Biochemist: The target is a KTSC domain-containing protein from Pluralibacter: MEIYANKKGTSGVKAYEIEQDSITVYFKNSSVYLYNASHPGSAVVAEMQKLARRGEGLNDYINQHVKADCFVLKR

The starting antibody Fv, with heavy (HC) and light (LC) chains each numbered sequentially, is: VH: QVQLVQSGAEVKKPGSSVKVSCKASGDIEKSQFISWVRQAPGQGLEWMGGIFAAFDFTNYAPKFQDTVTITADKSTNTVYMEMRSLRSEDTAVYYCASSGGRSFFATGLDPWGQGTLVTVSS VL: QSALTQPASVSGSPGQSITISCTGTSSVGGSLRGPSWYQQHPGKAPKLMIFDGGRGSSGVSNRFSGSKSGNTASLTISGLQVEDEADYYCSSLDSKESAIVFGGGTKLTVL

Predicted structure:
């Protein structure tokens, strides 16, 4: 579990958890989503993991390239 | 190694509230998910909800969402569970338990507090 | 009414192996991670035995192992000992309710 740096200060992402082939993303509105090899796929997950560790661009990437291709863990 | 120490047993009347504390030996800002789990006499375990104090994220089981409030005081490394509108069927041992910095989806709770008996009777 | 179903009791003799089952619905038993298992002796807090797809918790004997097939998880205790007599609970995420759930518990008797 890591706190998202939110370098721009405007992201809706609060925190994330990275595992071998997945990322769980916690949003400011208390929603939680799981992204893995099944949805949206390993290549997209790897890019999300990179952006999460960088602390910027993750939410924009999700909105533009991933959208709802995930598992909803908490609405 | 986080240790969790809970407040003492309480006796309450129906309709009142209780606030149970759970003091952690480690810094709760280090992304620990602290859960509350209750166990009525002779019954099984029931997850109530939990908190990541580090970013003020709470999650409640639907059954408890309207009557339970979980909060944290980072300055004292203490998590609180308050239950309102108590009924006799809320008599139980209340435990706090830590995920050890994992997501609440990992469900591996270790360690556990010693438990707090709350008795609700008229 | 737990979303995870466990047998109410199981029994075995010292030295034997026993298995405790935990069956969920698709929203629970289909958890993307393996369930966790807890041991509880009378008057004590639960103790984590197995987590995250069958990994043993620190200081837990390798006699305890976990597995999953479909919506059913299993806890196996080999080389059964008298001190293994306790209540056992499985736990998993219910993705529909966004909540952690416990099974109803299984009382293990060592005869």
């Amino acid at each position: 579990m890591e706190i998202y740096a939110n370098k721009k200060g405007t992201s809706g992402v609060k925190a994330y958890e990275i595992e071998q082939d997945s990322i769980t993303v916690y949003f400011k509105n208390s929603s939680v989503y799981l992204y893995n090899a099944s949805h949206p796929g390993s290549a997209v997950v790897a890019e999300m993991q990179k952006l999460a560790r960088r602390g910027e661009g993750l939410n924009d990437y999700i909105n533009q390239h991933v959208k709802a291709d995930c598992f909803v863990l908490k609405r | 190694q986080v240790q969790l120490v809970q407040s003492g047993a309480e006796v309450k009347k129906p309709g009142s509230s209780v606030k149970v504390s759970c003091k952690a030996s480690g810094d709760i800002e280090k992304s620990q998910f602290i859960s509350w789990v209750r166990q009525a006499p002779g019954q099984g375990l029931e997850w109530m909800g939990g908190i990541f104090a580090a970013f003020d994220f709470t999650n409640y089981a639907p059954k408890f969402q309207d009557t339970v409030t979980i909060t944290a005081d980072k300055s004292t490394n203490t998590v609180y569970m308050e239950m309102r509108s108590l009924r006799s069927e809320d008599t139980a041992v209340y435990y706090c338990a830590s995920s050890g910095g994992r997501s609440f989806f990992a469900t591996g709770l270790d360690p556990w507090g010693q438990g707090t008996l709350v008795t609700v009777s008229s | 009414q737990s979303a995870l179903t466990q047998p109410a009791s199981v029994s075995g003799s010292p030295g034997q192996s026993i298995t405790i089952s935990c069956t969920g619905t698709s929203s629970v038993g289909g958890s993307l991670r393996g369930p966790s298992w807890y041991q509880q002796h009378p008057g004590k807090a639960p103790k984590l035995m197995i987590f995250d797809g069958g990994r043993g918790s620190s200081g837990v004997s390798n006699r305890f192992s976990g597995s999953k097939s479909g919506n059913t998880a299993s806890l196996t205790i080999s080389g059964l000992q008298v001190e293994d007599e306790a209540d056992y609970y499985c736990s998993s995420l219910d993705s529909k309710e966004s909540a952690i759930v416990f099974g109803g518990g299984t009382k293990l008797t060592v005869l």

Structural biologist: The structures are computed rather than measured, so every effect on binding is a prediction.

Biochemist: Does HC F105Y leave the antibody binding better or worse than the starting design?

Structural biologist: Better, by prediction. In CDR-H3, HC Phe105 packs against target Val32 and Leu73. Tyrosine keeps the Leu73 contact and adds packing and a hydrogen bond with target Thr24, while HC Phe104 picks up Val32. The hydroxyl seems to suit a spot where hydrophobic and polar side chains meet. This mutant becomes the running best.

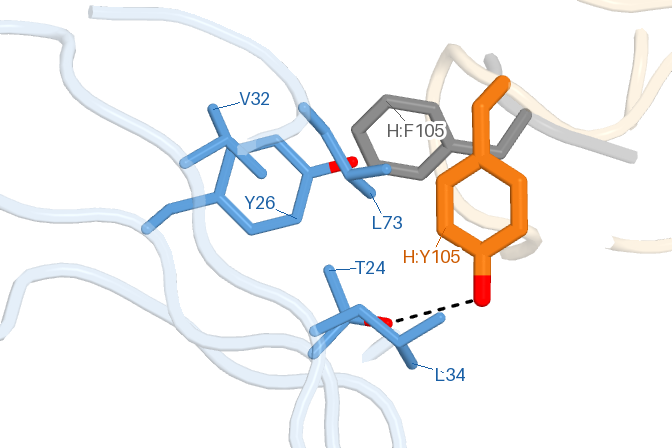
HC F105Y beside target Thr24, Val32 and Leu73, with the old side chain gray, the new one orange and target residues blue. Dashes in these pictures mark polar contacts in a single prediction; some don't hold up in repeat predictions, and the text doesn't count them.

Biochemist: Summarise the binding consequence of HC F57L.

Structural biologist: Greatly reduced binding is predicted. HC Phe57, in CDR-H2, lies against target Tyr26, Ser30, Val32 and Lys74. With leucine, the antibody has no reliable placement. I infer that this patch needs a broad, flat ring, and hydrophobicity alone is insufficient.

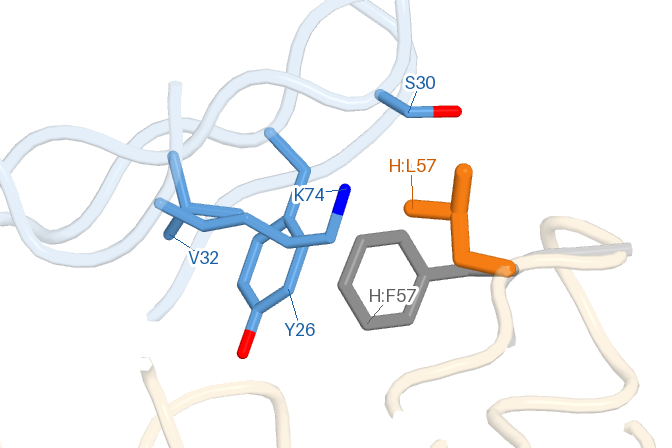
HC F57L, laid onto the earlier pose, with target Tyr26, Ser30, Val32 and Lys74.

Biochemist: Is HC F104Y deleterious to binding?

Structural biologist: No, it is predicted to be neutral. HC Phe104 packs on target Tyr26, Val32 and Leu73, and its backbone hydrogen-bonds to Tyr26. Tyrosine only grazes target Glu17 and Tyr26. Hydrogen bonds to target Glu17, Thr24 and Leu73 also disappear, while LC Leu93 gains packing on Leu73. The contacts don't explain why those losses cost so little. Phenylalanine stays for now.

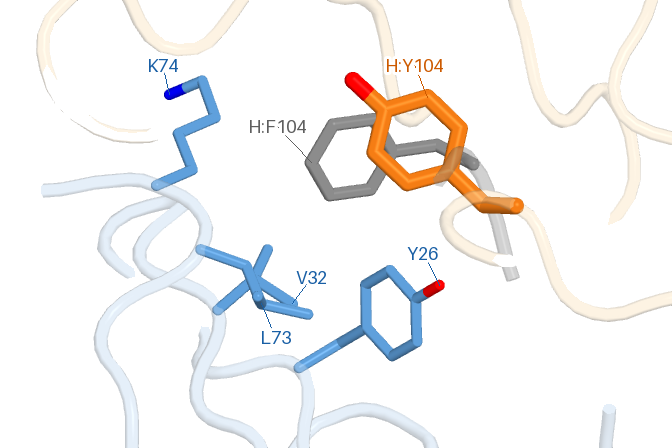
HC F104Y with target Tyr26, Val32, Leu73 and Lys74.

Biochemist: Are HC S31K, A54S, F55Y and F104S together a gain or a loss?

Structural biologist: A large predicted loss, with no dependable pose. In the running best, HC Ser31 touches target Met1, HC Ala54 skims Ile3, and HC Phe55 spans the target's Met1, Ile3, Lys14, Ala15 and Tyr26. The mutant adds polarity around that patch and removes the HC Phe104 ring. Either could hurt, but no single swap can be blamed.

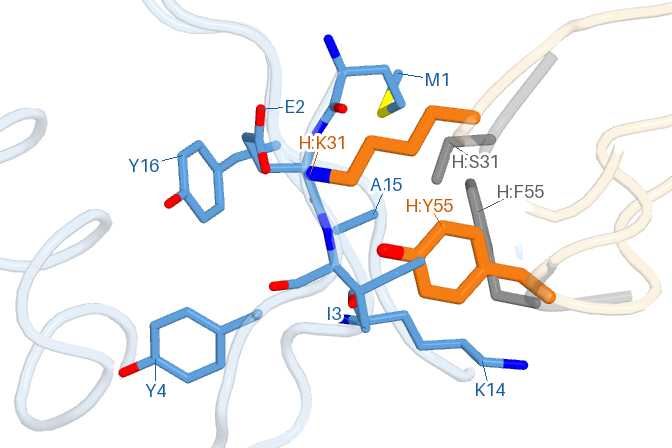
HC F55Y and S31K, laid onto the earlier pose, near target Met1, Ile3, Lys14 and Ala15.

Biochemist: Rate LC G34Y as positive, negative or null for affinity.

Structural biologist: Negative, the prediction says. LC Gly34, in CDR-L1, has no steady target contact, yet tyrosine leaves the docking uncertain. Perhaps the loop needs glycine's backbone freedom, or lacks room for a ring.

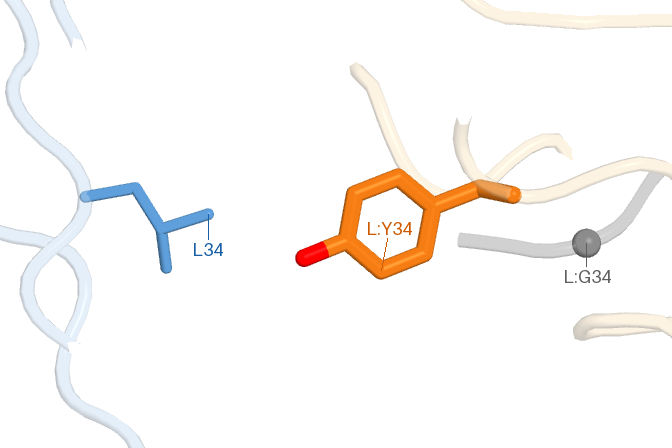
LC G34Y with target Leu34.

Biochemist: How would HC F55I, G101R and Y105L with LC S98G change the interaction?

Structural biologist: They are expected to weaken it. Two interface rings go, along with the hydroxyl that bonds to target Thr24. HC Gly101, whose backbone pairs with that of target Met1, becomes bulky, and LC Ser98 gives up the side chain that bonds to the target's Leu73 backbone. No trustworthy pose emerges, and the causes can't be separated.

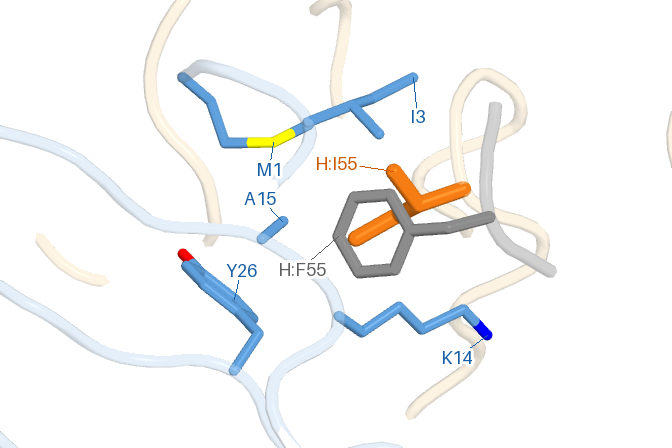
HC F55I with target Met1, Ile3, Lys14, Ala15 and Tyr26.

Biochemist: Does HC S31T bind better or worse than the running best?

Structural biologist: Neither; predicted binding is about equal. HC Ser31, in CDR-H1, rests against target Met1, whereas threonine makes no lasting contact. That touch apparently contributes little here. Serine stays.

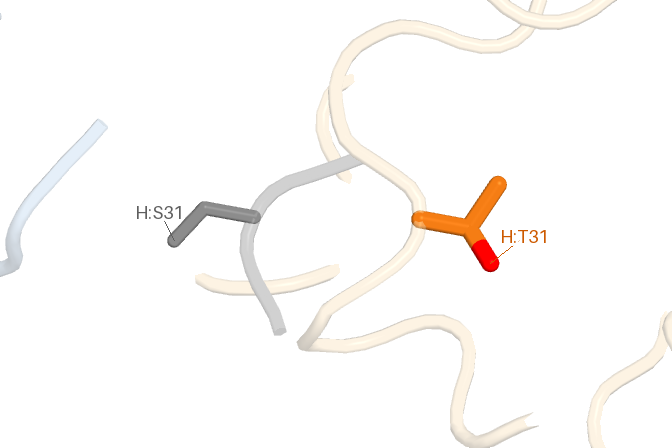
HC S31T, with the old binder laid onto the new pose and no target residue close enough to draw.

Biochemist: Summarise the consequence of HC S31V, F52Y, F57H and R102H.

Structural biologist: Sharply reduced predicted binding, and no settled pose. HC Ser31 touches target Met1, HC Arg102 only brushes the target, and HC Phe52 packs on target Met1 and Tyr26. Both Phe52 and HC Phe57 become more polar rings. Since leucine also fares badly at 57, I suspect the histidine there, though this mutant doesn't isolate it.

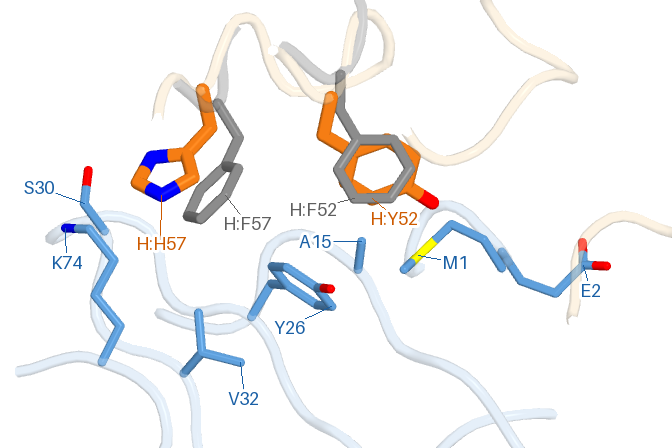
HC F57H and F52Y, laid onto the earlier pose, near target Met1, Tyr26, Ser30 and Val32.

Biochemist: Is LC L93H deleterious?

Structural biologist: No, it comes out neutral in the prediction. LC Leu93, in CDR-L3, scarcely reaches target Leu73. Histidine packs on it and hydrogen-bonds to its backbone, but LC Leu32 loses its packing on target Phe71. The changes may cancel, and the swap isn't kept.

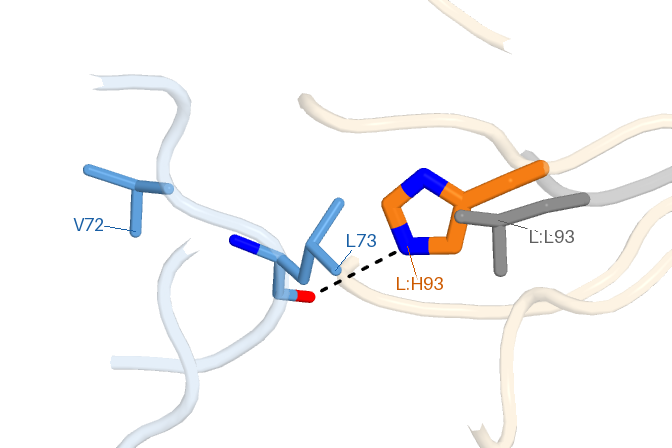
LC L93H with target Val72 and Leu73.

Biochemist: In your view, is HC F55K a gain or a loss?

Structural biologist: Seemingly a heavy loss, as modelled. HC Phe55 covers the target's Met1, Ile3, Ala15 and Tyr26, and both packs on Lys14 and bonds to it through its own backbone. With lysine, no convincing complex forms. A positive charge probably fits poorly on a largely hydrophobic patch beside another lysine.

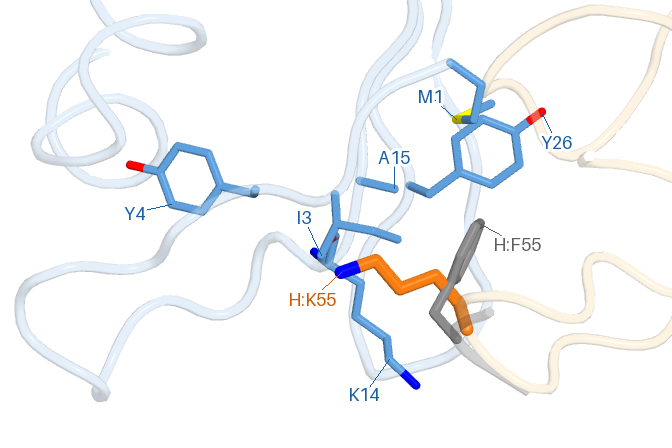
HC F55K, laid onto the earlier pose, with target Met1, Ile3, Lys14, Ala15 and Tyr26.

Biochemist: How do you rate LC L32F for affinity?

Structural biologist: Null, most likely, going by the prediction. LC Leu32, in CDR-L1, packs on target Phe71, and phenylalanine reaches target Leu34 as well. Either hydrophobic side chain seems adequate, so leucine remains.

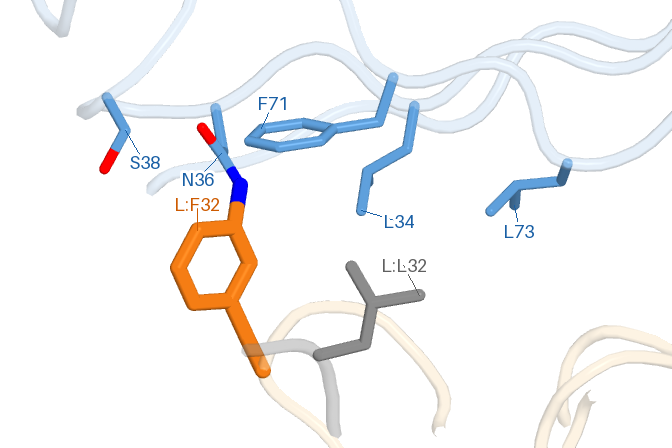
LC L32F with target Leu34, Phe71 and Leu73.

Biochemist: How would HC F52H, S103D and F104E with LC L32N change the interaction?

Structural biologist: They are predicted to weaken it severely, leaving the pose unresolved. HC Ser103 hydrogen-bonds to target Glu17, so aspartate there, with glutamate next door, could be repelled. The mutant also replaces hydrophobic side chains facing target Met1, Tyr26, Val32, Leu73 and Phe71 with polar or charged ones. Any of these could contribute.

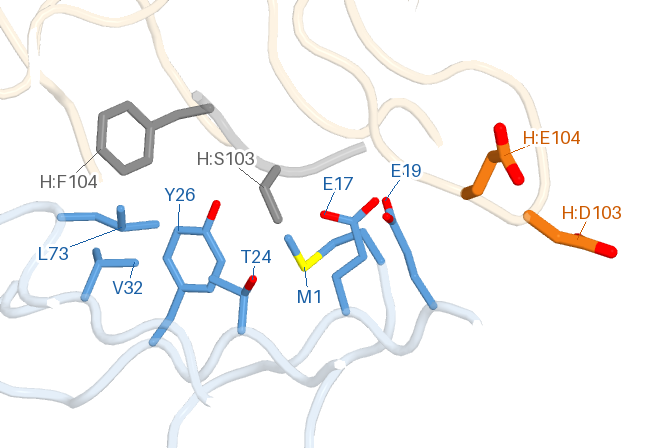
HC F104E and S103D, laid onto the earlier pose, near target Glu17, Glu19, Tyr26 and Val32.

Biochemist: Do HC A54L, F104Y and A106S with LC S98G leave binding better or worse than the running best?

Structural biologist: Better, as computed, and all are carried forward. Where HC Ala54 hardly meets target Ile3, leucine packs on both Met1 and Ile3. HC Tyr104 again sits lightly, HC 106 makes no steady contact before or after, and LC Gly98 loses serine's bond to the target's Leu73 backbone.

HC Tyr105 trades its hydrogen bond with target Thr24 for one with Glu19 and gains packing on Leu34, while LC Leu93 settles on target Leu73. HC Phe57 loses target Lys74, and the HC Ser103 backbone lets go of target Glu17. The added hydrophobic cover from HC Leu54 is a plausible benefit, but it isn't tested alone.

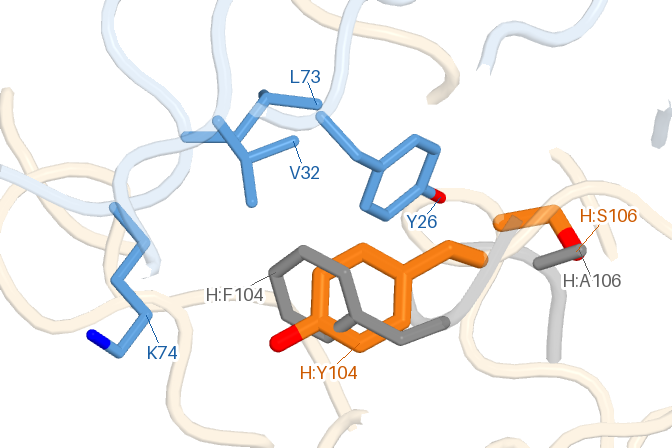
HC F104Y and A106S with target Tyr26, Val32, Leu73 and Lys74.

Biochemist: Summarise what HC F33L does to binding.

Structural biologist: Much reduced binding is expected, with no credible pose. HC Phe33, in CDR-H1, has no persistent target contact, so lost contacts don't explain it. The ring may support the neighbouring binding loops.

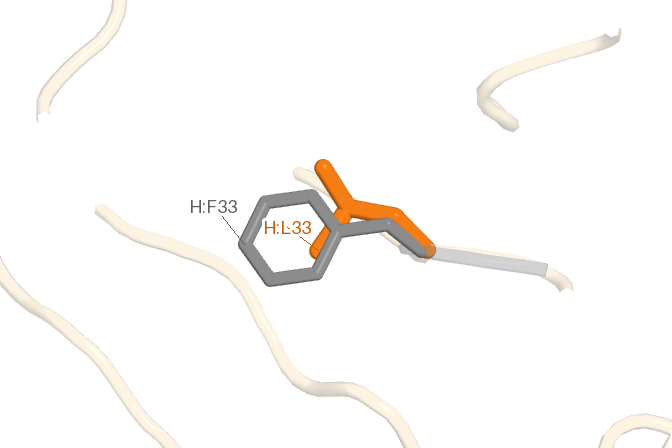
HC F33L, laid onto the earlier pose, with no target residue close enough to draw.

Biochemist: Is LC S31F deleterious?

Structural biologist: No; it is predicted to be advantageous, and joins the running best. Neither serine nor phenylalanine at this CDR-L1 position holds a contact with the target. HC Tyr104 does gain packing on target Tyr26, so the effect may be indirect, through how the loops sit.

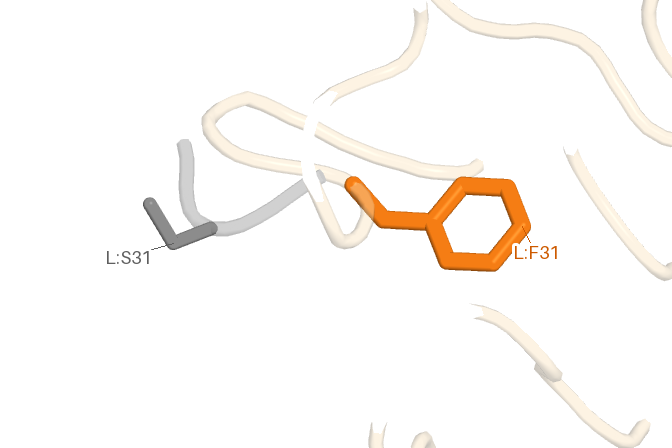
LC S31F, with the old binder laid onto the new pose and no target residue close enough to draw.

Biochemist: Is LC L32T a gain or a loss?

Structural biologist: Seemingly a loss, on the prediction. LC Leu32 now packs on target Leu34 and Phe71, while threonine only skims Leu34. The HC Ser103 backbone regains its bond to target Glu17, apparently without compensating. Given that phenylalanine is tolerated, this position seems to need a sizeable hydrophobic side chain.

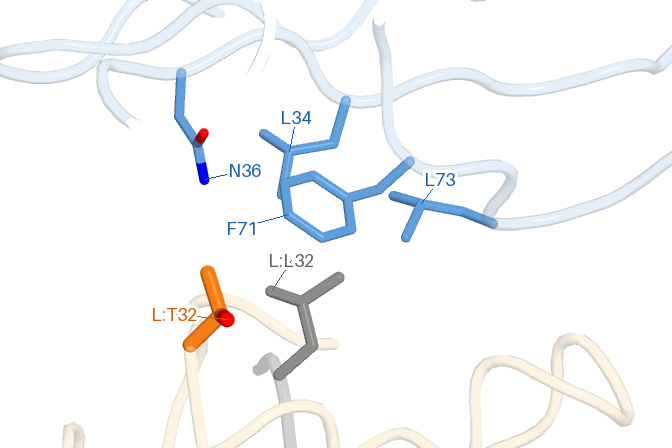
LC L32T with target Leu34, Phe71 and Leu73.

Biochemist: Rate LC S95R for affinity.

Structural biologist: Positive, most likely, as modelled, so it is kept. LC Ser95, in CDR-L3, just grazes target Val72 and Leu73, whereas arginine packs on Leu73. No salt bridge appears, so its long side chain may matter more than its charge.

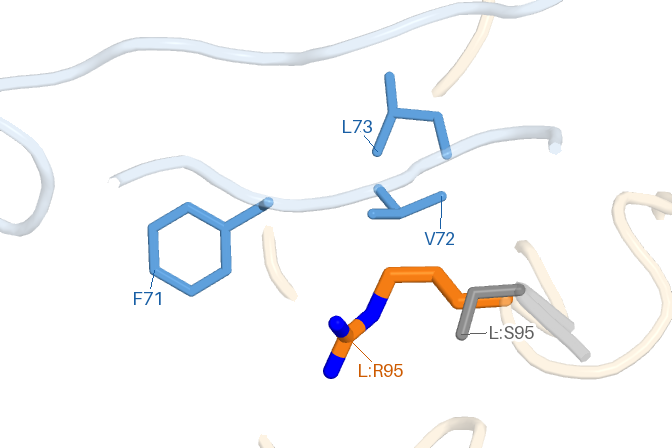
LC S95R with target Phe71, Val72 and Leu73.

Biochemist: How would HC S31V, F57E and Y105F with LC L93V change the interaction?

Structural biologist: They would weaken it, by prediction, and the pose shifts. HC Val31 loses serine's packing and hydrogen bond with target Met1, and LC Val93 loses target Leu73. HC Glu57 exchanges ring packing for a salt bridge with target Lys14 and a hydrogen bond to Ser30. HC Phe105 cannot bond to target Glu19 and lies against Tyr26, Val32, Leu73 and Lys74.

HC Gln32 and Ser103 gain bonds to target Glu17, but HC Phe52 and Phe55 both leave target Tyr26, and Phe55 loses its backbone bond to Lys14. The new polar contacts seem unable to replace the aromatic packing, though no one swap is proven responsible.

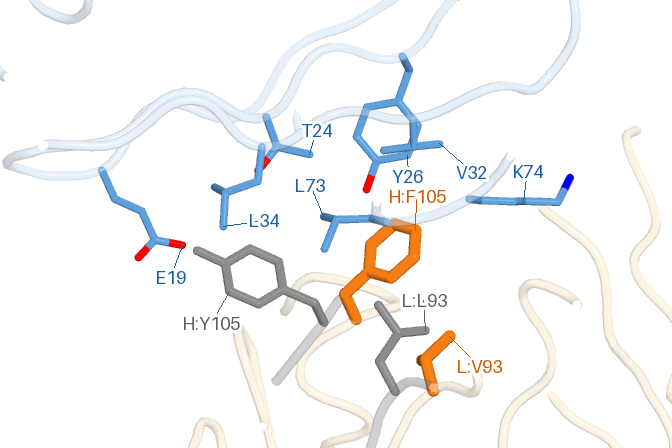
HC Y105F and LC L93V with target Glu19, Tyr26, Val32, Leu73 and Lys74.

Biochemist: Which design comes out best overall?

Structural biologist: The one carrying HC A54L, F104Y, F105Y and A106S with LC S31F, S95R and S98G. Its interface is confidently modelled, and it is predicted to bind far better than the start: VH: QVQLVQSGAEVKKPGSSVKVSCKASGDIEKSQFISWVRQAPGQGLEWMGGIFALFDFTNYAPKFQDTVTITADKSTNTVYMEMRSLRSEDTAVYYCASSGGRSYYSTGLDPWGQGTLVTVSS VL: QSALTQPASVSGSPGQSITISCTGTSSVGGFLRGPSWYQQHPGKAPKLMIFDGGRGSSGVSNRFSGSKSGNTASLTISGLQVEDEADYYCSSLDRKEGAIVFGGGTKLTVL

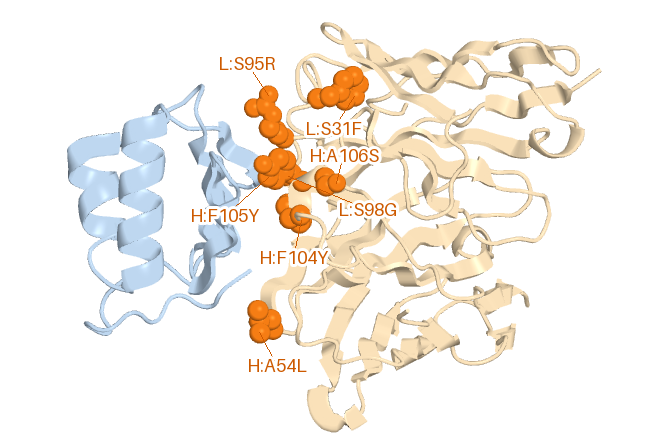
The whole final complex, target pale blue and binder pale orange, with side chains that differ from the start as orange spheres.

Biochemist: What does this target want from a binder?

Structural biologist: The predictions favor hydrophobic cover across its strands, with polar contacts alongside. In CDR-H2, HC Phe52, Phe55 and Phe57 gather around target Tyr26, and HC Leu54 covers target Met1 and Ile3. The evidence for phenylalanine is strongest at 55 and 57, where single swaps are very costly.

HC 105 favors tyrosine, which packs on target Leu34 and Leu73 while offering its hydroxyl to Glu19. LC 32 needs leucine or phenylalanine against target Phe71, and LC Leu93 and Arg95 cover target Leu73. LC Arg33 keeps a salt bridge to target Glu19, though it is never varied.

The predictions argue against shrinking or charging the CDR-H2 rings, shortening LC 32 and, less certainly, placing acids near target Glu17. They also favor keeping HC Phe33, LC Gly34 and LC Phe31, which seem to matter without any steady contact with the target.